# Substitutions in a nanobody facing a Bacillota restriction endonuclease

The surface this nanobody covers is made of strands and a neighbouring helical stretch of a restriction endonuclease from Bacillota, possibly a single domain of the enzyme. It presents aliphatic and aromatic side chains alongside charged ones. All structures here are computed, and every effect described comes from a model's assessment of the interface rather than from measurement.

Target sequence: MGELIKDGGGGLVSLLHGRGGKLMVPKPFARDVFLFDTYVAGTGYVAGIEELEPHLNIDDKLDFFREPNNPHDAKAIVIKNVDGAKIGYVPKADNVIFSRLMDAGKLLFARISKKEMRGNWLKIDIKVFLHE

Starting nanobody: QVQLQESGGGLVQAGGSLRLSCAASGSITRNYAMTWYRQAPGKQREWVATMLPRGFLVYASSVEGRFTLSRDNAKNTVYLQMNSLKPEDTAVYYCNLRQGLDRYWGQGTQVTVSS

Predicted complex (target, then binder):
Amino acid sequence: MGELIKDGGGGLVSLLHGRGGKLMVPKPFARDVFLFDTYVAGTGYVAGIEELEPHLNIDDKLDFFREPNNPHDAKAIVIKNVDGAKIGYVPKADNVIFSRLMDAGKLLFARISKKEMRGNWLKIDIKVFLHE
Amino acid sequence: QVQLQESGGGLVQAGGSLRLSCAASGSITRNYAMTWYRQAPGKQREWVATMLPRGFLVYASSVEGRFTLSRDNAKNTVYLQMNSLKPEDTAVYYCNLRQGLDRYWGQGTQVTVSS
């Protein structure tokens, strides 16, 4: 499948094939790897979103939770703020990718990058990261 | 802006191989994601595989182990090597480039796998 070779420094390492075929690299740091720009879907369906909006600020961390029993989408990913309040979902077009990563044990999260009103819709743009 | 051109589609017998190319031109940053989708007649568009920034590769379960993504940075081209092709792989294949919140689509290339 895909294979990455570390090329020095303290970077990301996934698999190094060498003599004996073993993977070995010290993991020097926990770090956040940028994956994707997207937005929060479905904010208009969140009860109390108007009261919550002033508490959603640029650079706020957002947590992702799989919702595999969602009756409309088995790949659904709920987005919650640090207080555990639901603010929406990962867009359906993106959740096929991110659900695959999360189900493989990858730790994903987001940070708010922009907030604006688009008509009656609260648009929250986010950057998605992988925490290693 | 960014333009995408797919190539490499065609007719192939089951068990065969094809390599699709998605050549990108224009203002491309190093933090893009390149995705292959496919759409068979009468069906919804289906995600196939994604190359994320920093070389992370993600595949749909239906193609994992048979399809491989790769990239030629000098040509700004992403490849989809499709091995062990099956009739259910028959579709128009589209590449999609995402950078920032911008989404760019190619026009698609037909892949037909005969039994």
């Amino acid at each position: 499948m895909g294979e990455l070779i570390k090329d020095g420094g303290g970077g990301l390492v996934s698999l190094l094939h060498g003599r004996g075929g073993k993977l070995m690299v010290p993991k020097p740091f926990a770090r956040d790897v940028f994956l994707f720009d997207t937005y929060v879907a479905g904010t208009g369906y969140v009860a109390g979103i108007e009261e919550l909006e002033p508490h959603l600020n640029i650079d706020d961390k957002l947590d992702f939770f799989r919702e595999p029993n969602n009756p409309h989408d088995a790949k659904a990913i709920v987005i919650k703020n640090v207080d555990g309040a639901k603010i929406g979902y990962v867009p359906k077009a993106d959740n096929v990718i991110f659900s695959r990563l999360m189900d493989a044990g990858k730790l994903l999260f987001a940070r708010i990058s922009k907030k604006e009103m688009r008509g009656n819709w609260l648009k929250i743009d986010i950057k998605v990261f992988l925490h290693e | 802006q960014v333009q995408l051109q797919e190539s490499g589609g065609g007719l192939v017998q089951a068990g065969g191989s094809l390599r699709l190319s998605c050549a990108a031109s224009g203002s491309i940053t190093r933090n893009y994601a390149m995705t292959w989708y496919r759409q068979a007649p009468g069906k919804q568009r289906e995600w196939v595989a994604t190359m994320l920034p920093r070389g992370f590769l993600v595949y749909a379960s239906s193609v994992e182990g048979r399809f491989t993504l790769s990239r030629d940075n000098a040509k700004n081209t992403v490849y989809l090597q499709m091995n062990s092709l099956k009739p259910e792989d028959t579709a128009v294949y589209y590449c999609n480039l995402r950078q920032g919140l911008d989404r760019y689509w190619g026009q698609g290339t037909q892949v037909t796998v005969s039994s």

Residues are numbered sequentially along each chain, not by an antibody scheme. Each mutant is made from the template, meaning the best design so far, and is compared with it.

## The base of CDR3

Does R98K reduce the binder's affinity for the target?

Prediction: No, affinity seems to increase. The binder's Arg98 packs against target Phe36 and forms a salt bridge with target Asp94. Lysine keeps the packing but hydrogen-bonds to the backbone of target Asp37, while binder Arg103 takes over the salt bridge. Binder Ala33 also gains contact with target Phe36, and binder Val58 with target Ile97. The benefit may come from this whole rearrangement, which adds a backbone bond without leaving Asp94 unpaired. Lys98 joins the template.

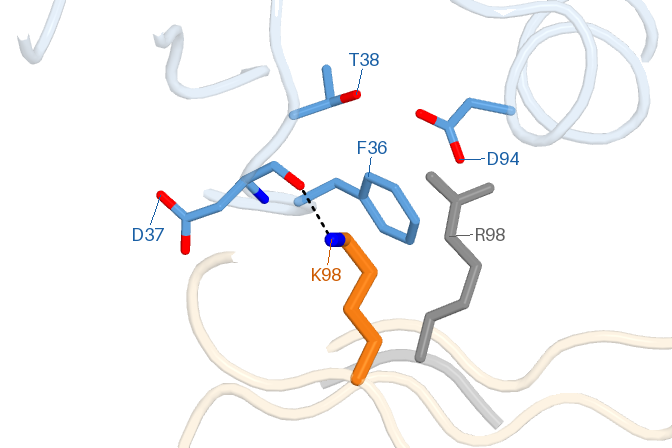
R98K is shown near target Phe36, Asp37, Thr38 and Asp94, with the old side chain gray, the new one orange and the target's residues blue. The close-ups each come from a single predicted structure, whose polar contacts are dashed; some don't hold up in repeat predictions, and the text doesn't count them.

## CDR2 and its surroundings

How does the F56E mutant compare with the template in affinity?

Prediction: It falls short. The binder's Phe56 rests on target Leu35 and Leu130. Glutamate leaves both and touches target Leu101, and binder Leu52 loses its contact with Leu35 as well. A charged carboxylate is probably a poor replacement for a ring among these leucines. The template keeps Phe56.

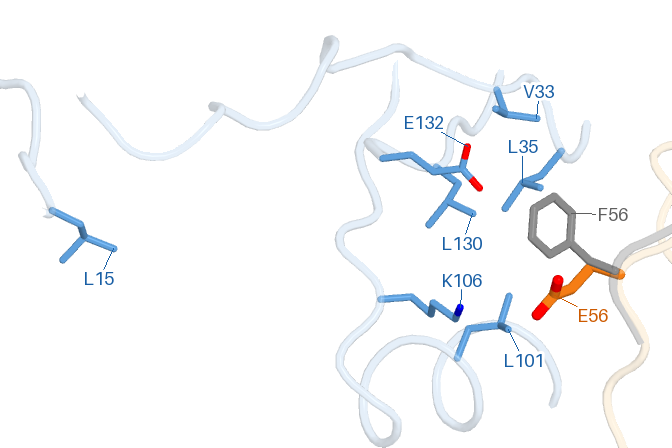
F56E is shown with target residues including Leu35, Leu101 and Leu130.

Does L52Y hurt or help binding to the target?

Prediction: It hurts badly. Tyrosine touches target Leu35 and Phe36 just as the binder's Leu52 does, but the nanobody shifts its pose. Binder Arg103 gains a hydrogen bond to the backbone of target Asp37, while binder Asn31, Thr50 and Arg54 lose their packing on target Phe34, Ile97 and Val33, respectively. The larger ring appears to fit only at its neighbours' expense, so Leu52 stays.

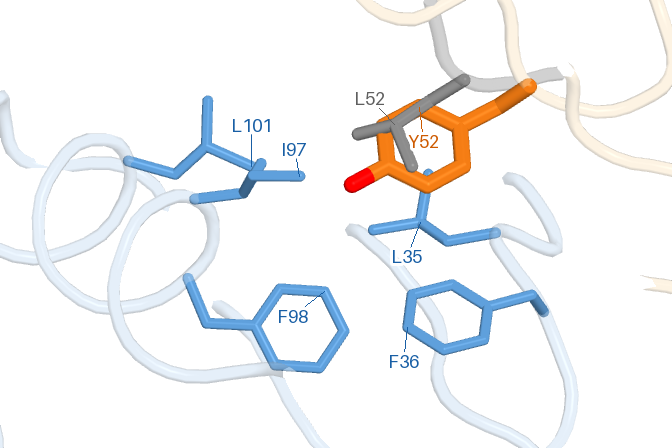
L52Y is shown with target Leu35, Phe36, Ile97, Phe98 and Leu101.

What is the likely effect of F56Y?

Prediction: Likely no real change in binding. Like the binder's Phe56, tyrosine packs on target Leu130. It gives up target Leu35 and forms a hydrogen bond with target Glu132, an exchange that seems roughly even. Read alongside the glutamate mutant, this suggests that a ring on Leu130 is useful and that a polar tip is acceptable. The template is unchanged.

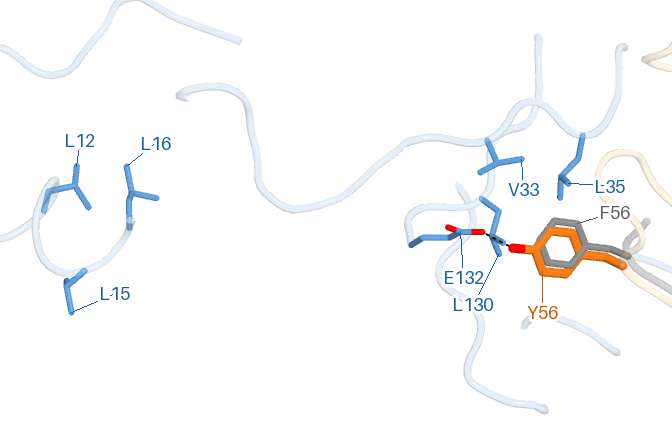
F56Y is shown with target residues including Leu35, Leu130 and Glu132.

If A33V went into the binder, would the complex be more or less stable?

Prediction: About equally stable. The binder's Ala33, in CDR1, packs on target Phe36, and valine does the same without finding another partner. There seems to be room for a small branched side chain, but no reward for it. Ala33 is retained.

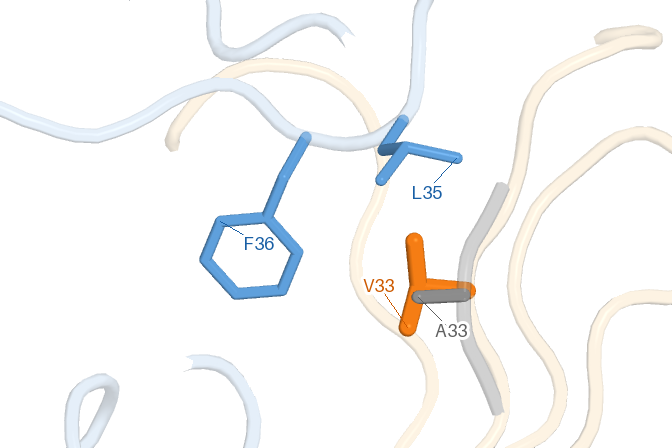
A33V is shown beside target Leu35 and Phe36.

Does Y59F reduce the binder's affinity?

Prediction: No, affinity seems steady. The binder's Tyr59 forms a hydrogen bond to target Arg100 through its backbone, and phenylalanine preserves it. A main-chain bond does not need the side-chain hydroxyl, which probably explains why removing it matters so little. Tyr59 remains in the template.

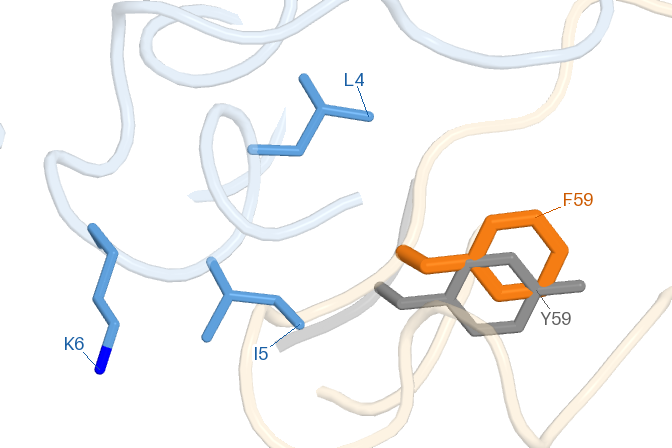
Y59F is shown with target Leu4, Ile5 and Lys6.

## The tip of CDR3

How does the L101F mutant compare with the template in affinity?

Prediction: It outperforms the template. The binder's Leu101 lies against target Asp37 and Thr38. Phenylalanine keeps these contacts and also reaches target Asp125, with a shift in the pose. Although these target residues are polar, their backbone and side-chain carbons offer a surface that a broad, flat ring may cover better than leucine does. The template now carries Lys98 and Phe101.

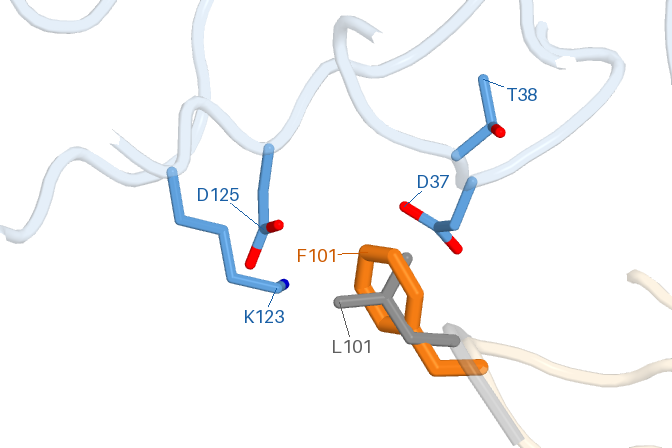
L101F is shown with target Asp37, Thr38, Lys123 and Asp125.

Does F101Y hurt or help binding?

Prediction: It hurts. Tyrosine keeps the packing that the binder's Phe101 makes on target Asp37, Thr38 and Asp125, and adds a hydrogen bond to the backbone of Thr38. The contacts alone do not explain the loss. One possibility is that removing water from the hydroxyl costs more than the new bond returns. Phe101 stays.

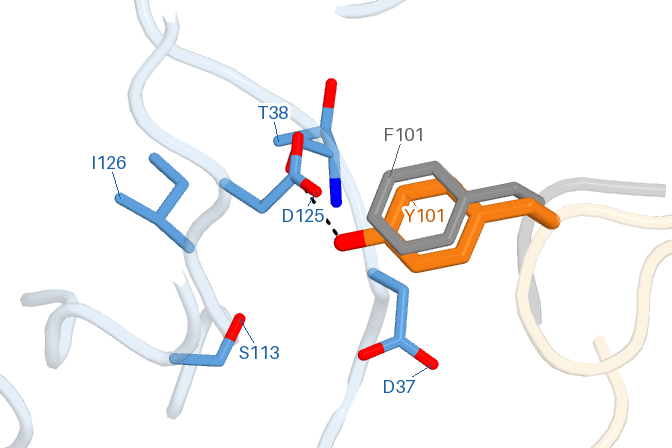
F101Y is shown with target residues including Asp37, Thr38 and Asp125.

## Across the three loops

What is the likely effect of N31V?

Prediction: Binding likely stays much the same. The binder's Asn31, in CDR1, packs on target Phe34, and so does valine. This contact seems indifferent to whether a modest side chain is polar or nonpolar. The template keeps Asn31.

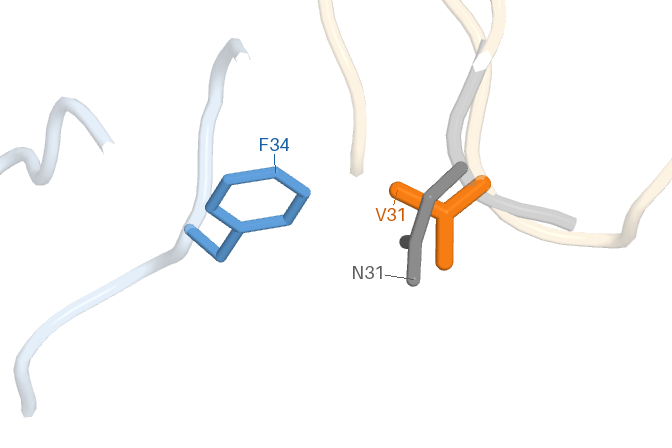
N31V is shown next to target Phe34.

If T50N went into the binder, would the complex be more or less stable?

Prediction: Much less stable. Asparagine still touches target Ile97, as the binder's Thr50 does in CDR2, but binder Ala33 loses its contact with target Phe36. That seems a small change for so large an effect. Threonine offers a methyl group to the isoleucine, whereas asparagine brings a polar amide that may be hard to satisfy there. Thr50 is kept.

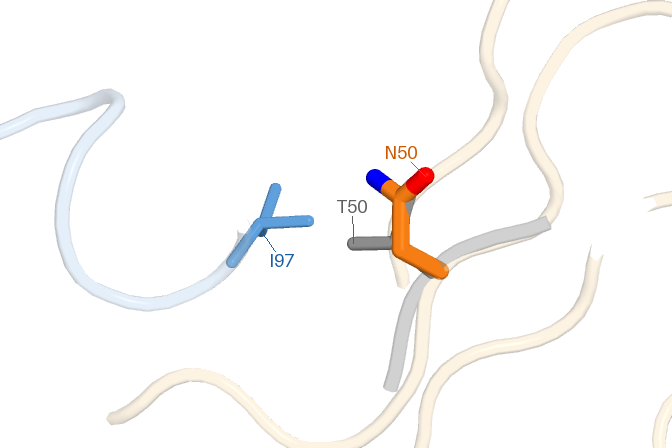
T50N is shown next to target Ile97.

Does F101G reduce the binder's affinity?

Prediction: Yes, affinity seems to drop sharply. The binder's Phe101 covers target Asp37, Thr38 and Asp125, while glycine makes no lasting contact with the target. Losing that packing is the simplest explanation, and glycine may also leave CDR3 more flexible. The template retains the ring.

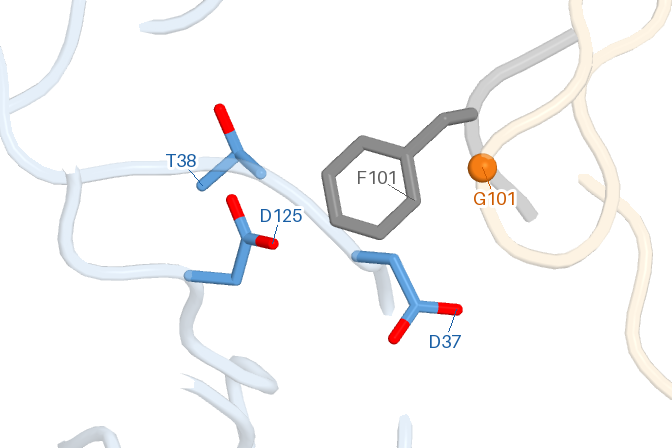
F101G is shown with target Asp37, Thr38 and Asp125.

How does the P53W mutant compare with the template in affinity?

Prediction: It is weaker. The binder's Pro53, in CDR2, sits on target Leu35, whereas tryptophan packs on target Phe34. Binder Leu52 gains contact with target Ile97, and binder Phe56 with Leu35, but these additions do not make up the difference. Proline's compact ring and restricted backbone may suit this loop better than a bulky side chain. Pro53 stays.

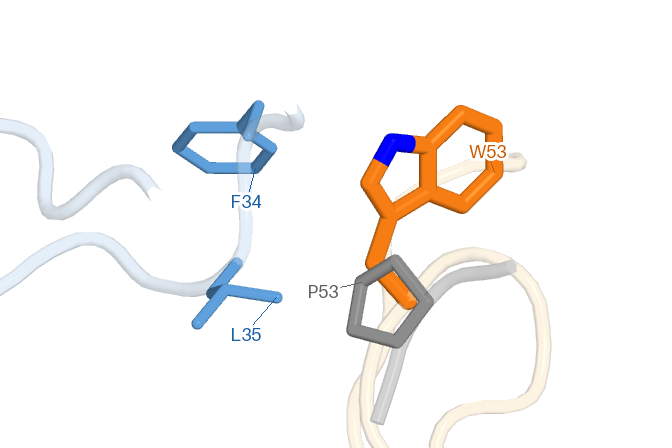
P53W is shown beside target Phe34 and Leu35.

Does F101N hurt or help binding?

Prediction: It hurts. In place of the binder's Phe101 packing across target Asp37, Thr38 and Asp125, asparagine only grazes the two aspartates. A small polar group apparently cannot replace the ring, even on this polar surface. With the leucine, tyrosine and glycine results, this points to a preference for a broad side chain without a polar group. Phe101 is kept.

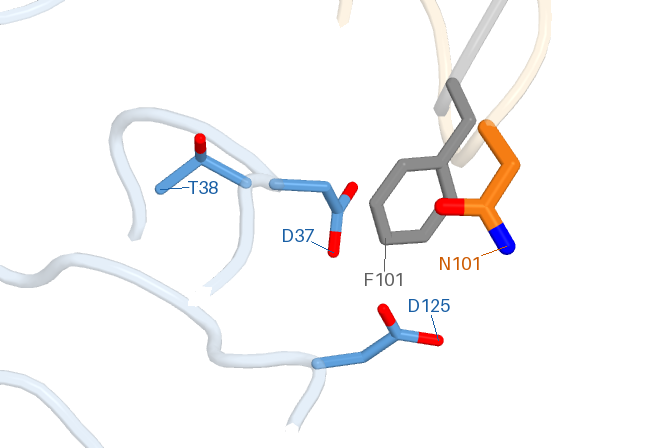
F101N is shown with target Asp37, Thr38 and Asp125.

What is the likely effect of A33F?

Prediction: Likely a large loss in binding. The binder's Ala33 touches only target Phe36, while phenylalanine also reaches target Leu35, Ile97 and Phe98. However, binder Leu52 loses its contact with Phe36, and binder Val58 its contact with Ile97. Since valine is tolerated here, size is the probable cause: the ring seems to crowd out packing that CDR2 already supplies. The template keeps Ala33.

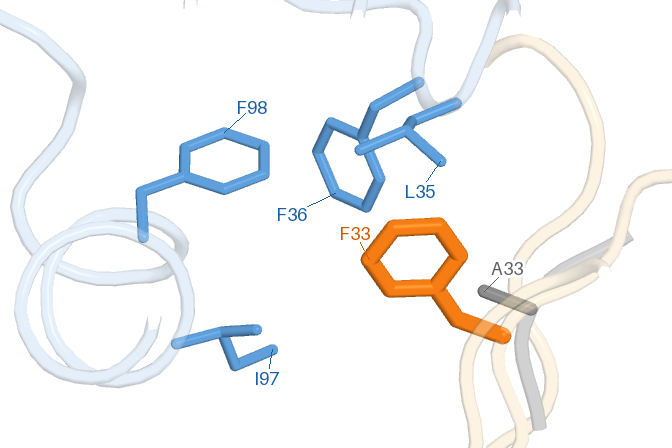
A33F is shown with target Leu35, Phe36, Ile97 and Phe98.

If P53M went into the binder, would the complex be more or less stable?

Prediction: Less stable. Methionine keeps the contact that the binder's Pro53 makes with target Leu35 and extends to target Phe34. Binder Phe56 gains Leu35, but binder Asn31 loses Phe34. Because tryptophan leaves Leu35 and methionine does not, that contact alone cannot explain both losses. Extra bulk, or the removal of proline's backbone restraint, would fit both. Pro53 is retained.

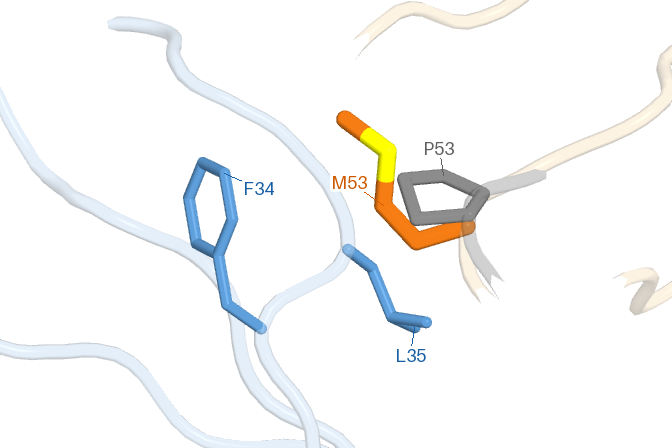
P53M is shown beside target Phe34 and Leu35.

## The whole interface

The best design is R98K/L101F. It is predicted to bind far better than the starting nanobody, and its interface is modelled with confidence.

Final sequence: QVQLQESGGGLVQAGGSLRLSCAASGSITRNYAMTWYRQAPGKQREWVATMLPRGFLVYASSVEGRFTLSRDNAKNTVYLQMNSLKPEDTAVYYCNLKQGFDRYWGQGTQVTVSS

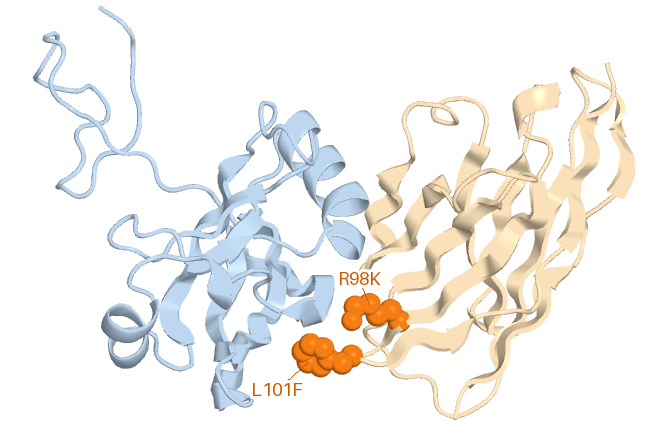
The final complex is shown with the target pale blue, the binder pale orange and the side chains that differ from the start as orange spheres.

In CDR3, the predictions favor lysine at binder position 98, packing on target Phe36 and bonding to the Asp37 backbone while binder Arg103 pairs with target Asp94. At binder position 101 they favor phenylalanine over target Asp37, Thr38 and Asp125, ahead of smaller side chains and of tyrosine.

Around target Leu35, Phe36 and Ile97, they favor a close fit from modest binder side chains: alanine or valine at 33, threonine at 50, leucine at 52 and proline at 53. Binder position 56 suits phenylalanine or tyrosine against target Leu130, while 31 accepts valine and 59 accepts phenylalanine. Binder Trp47 and Val58 pack on the target's helical stretch, and binder Glu64 pairs with target Arg100, although these positions are untested.

The predictions argue against large rings at binder positions 33, 52 and 53, methionine at 53, asparagine at 50 and glutamate at 56. On this surface, an added contact or hydrogen bond is not enough to expect tighter binding, especially when it displaces a neighbour's packing.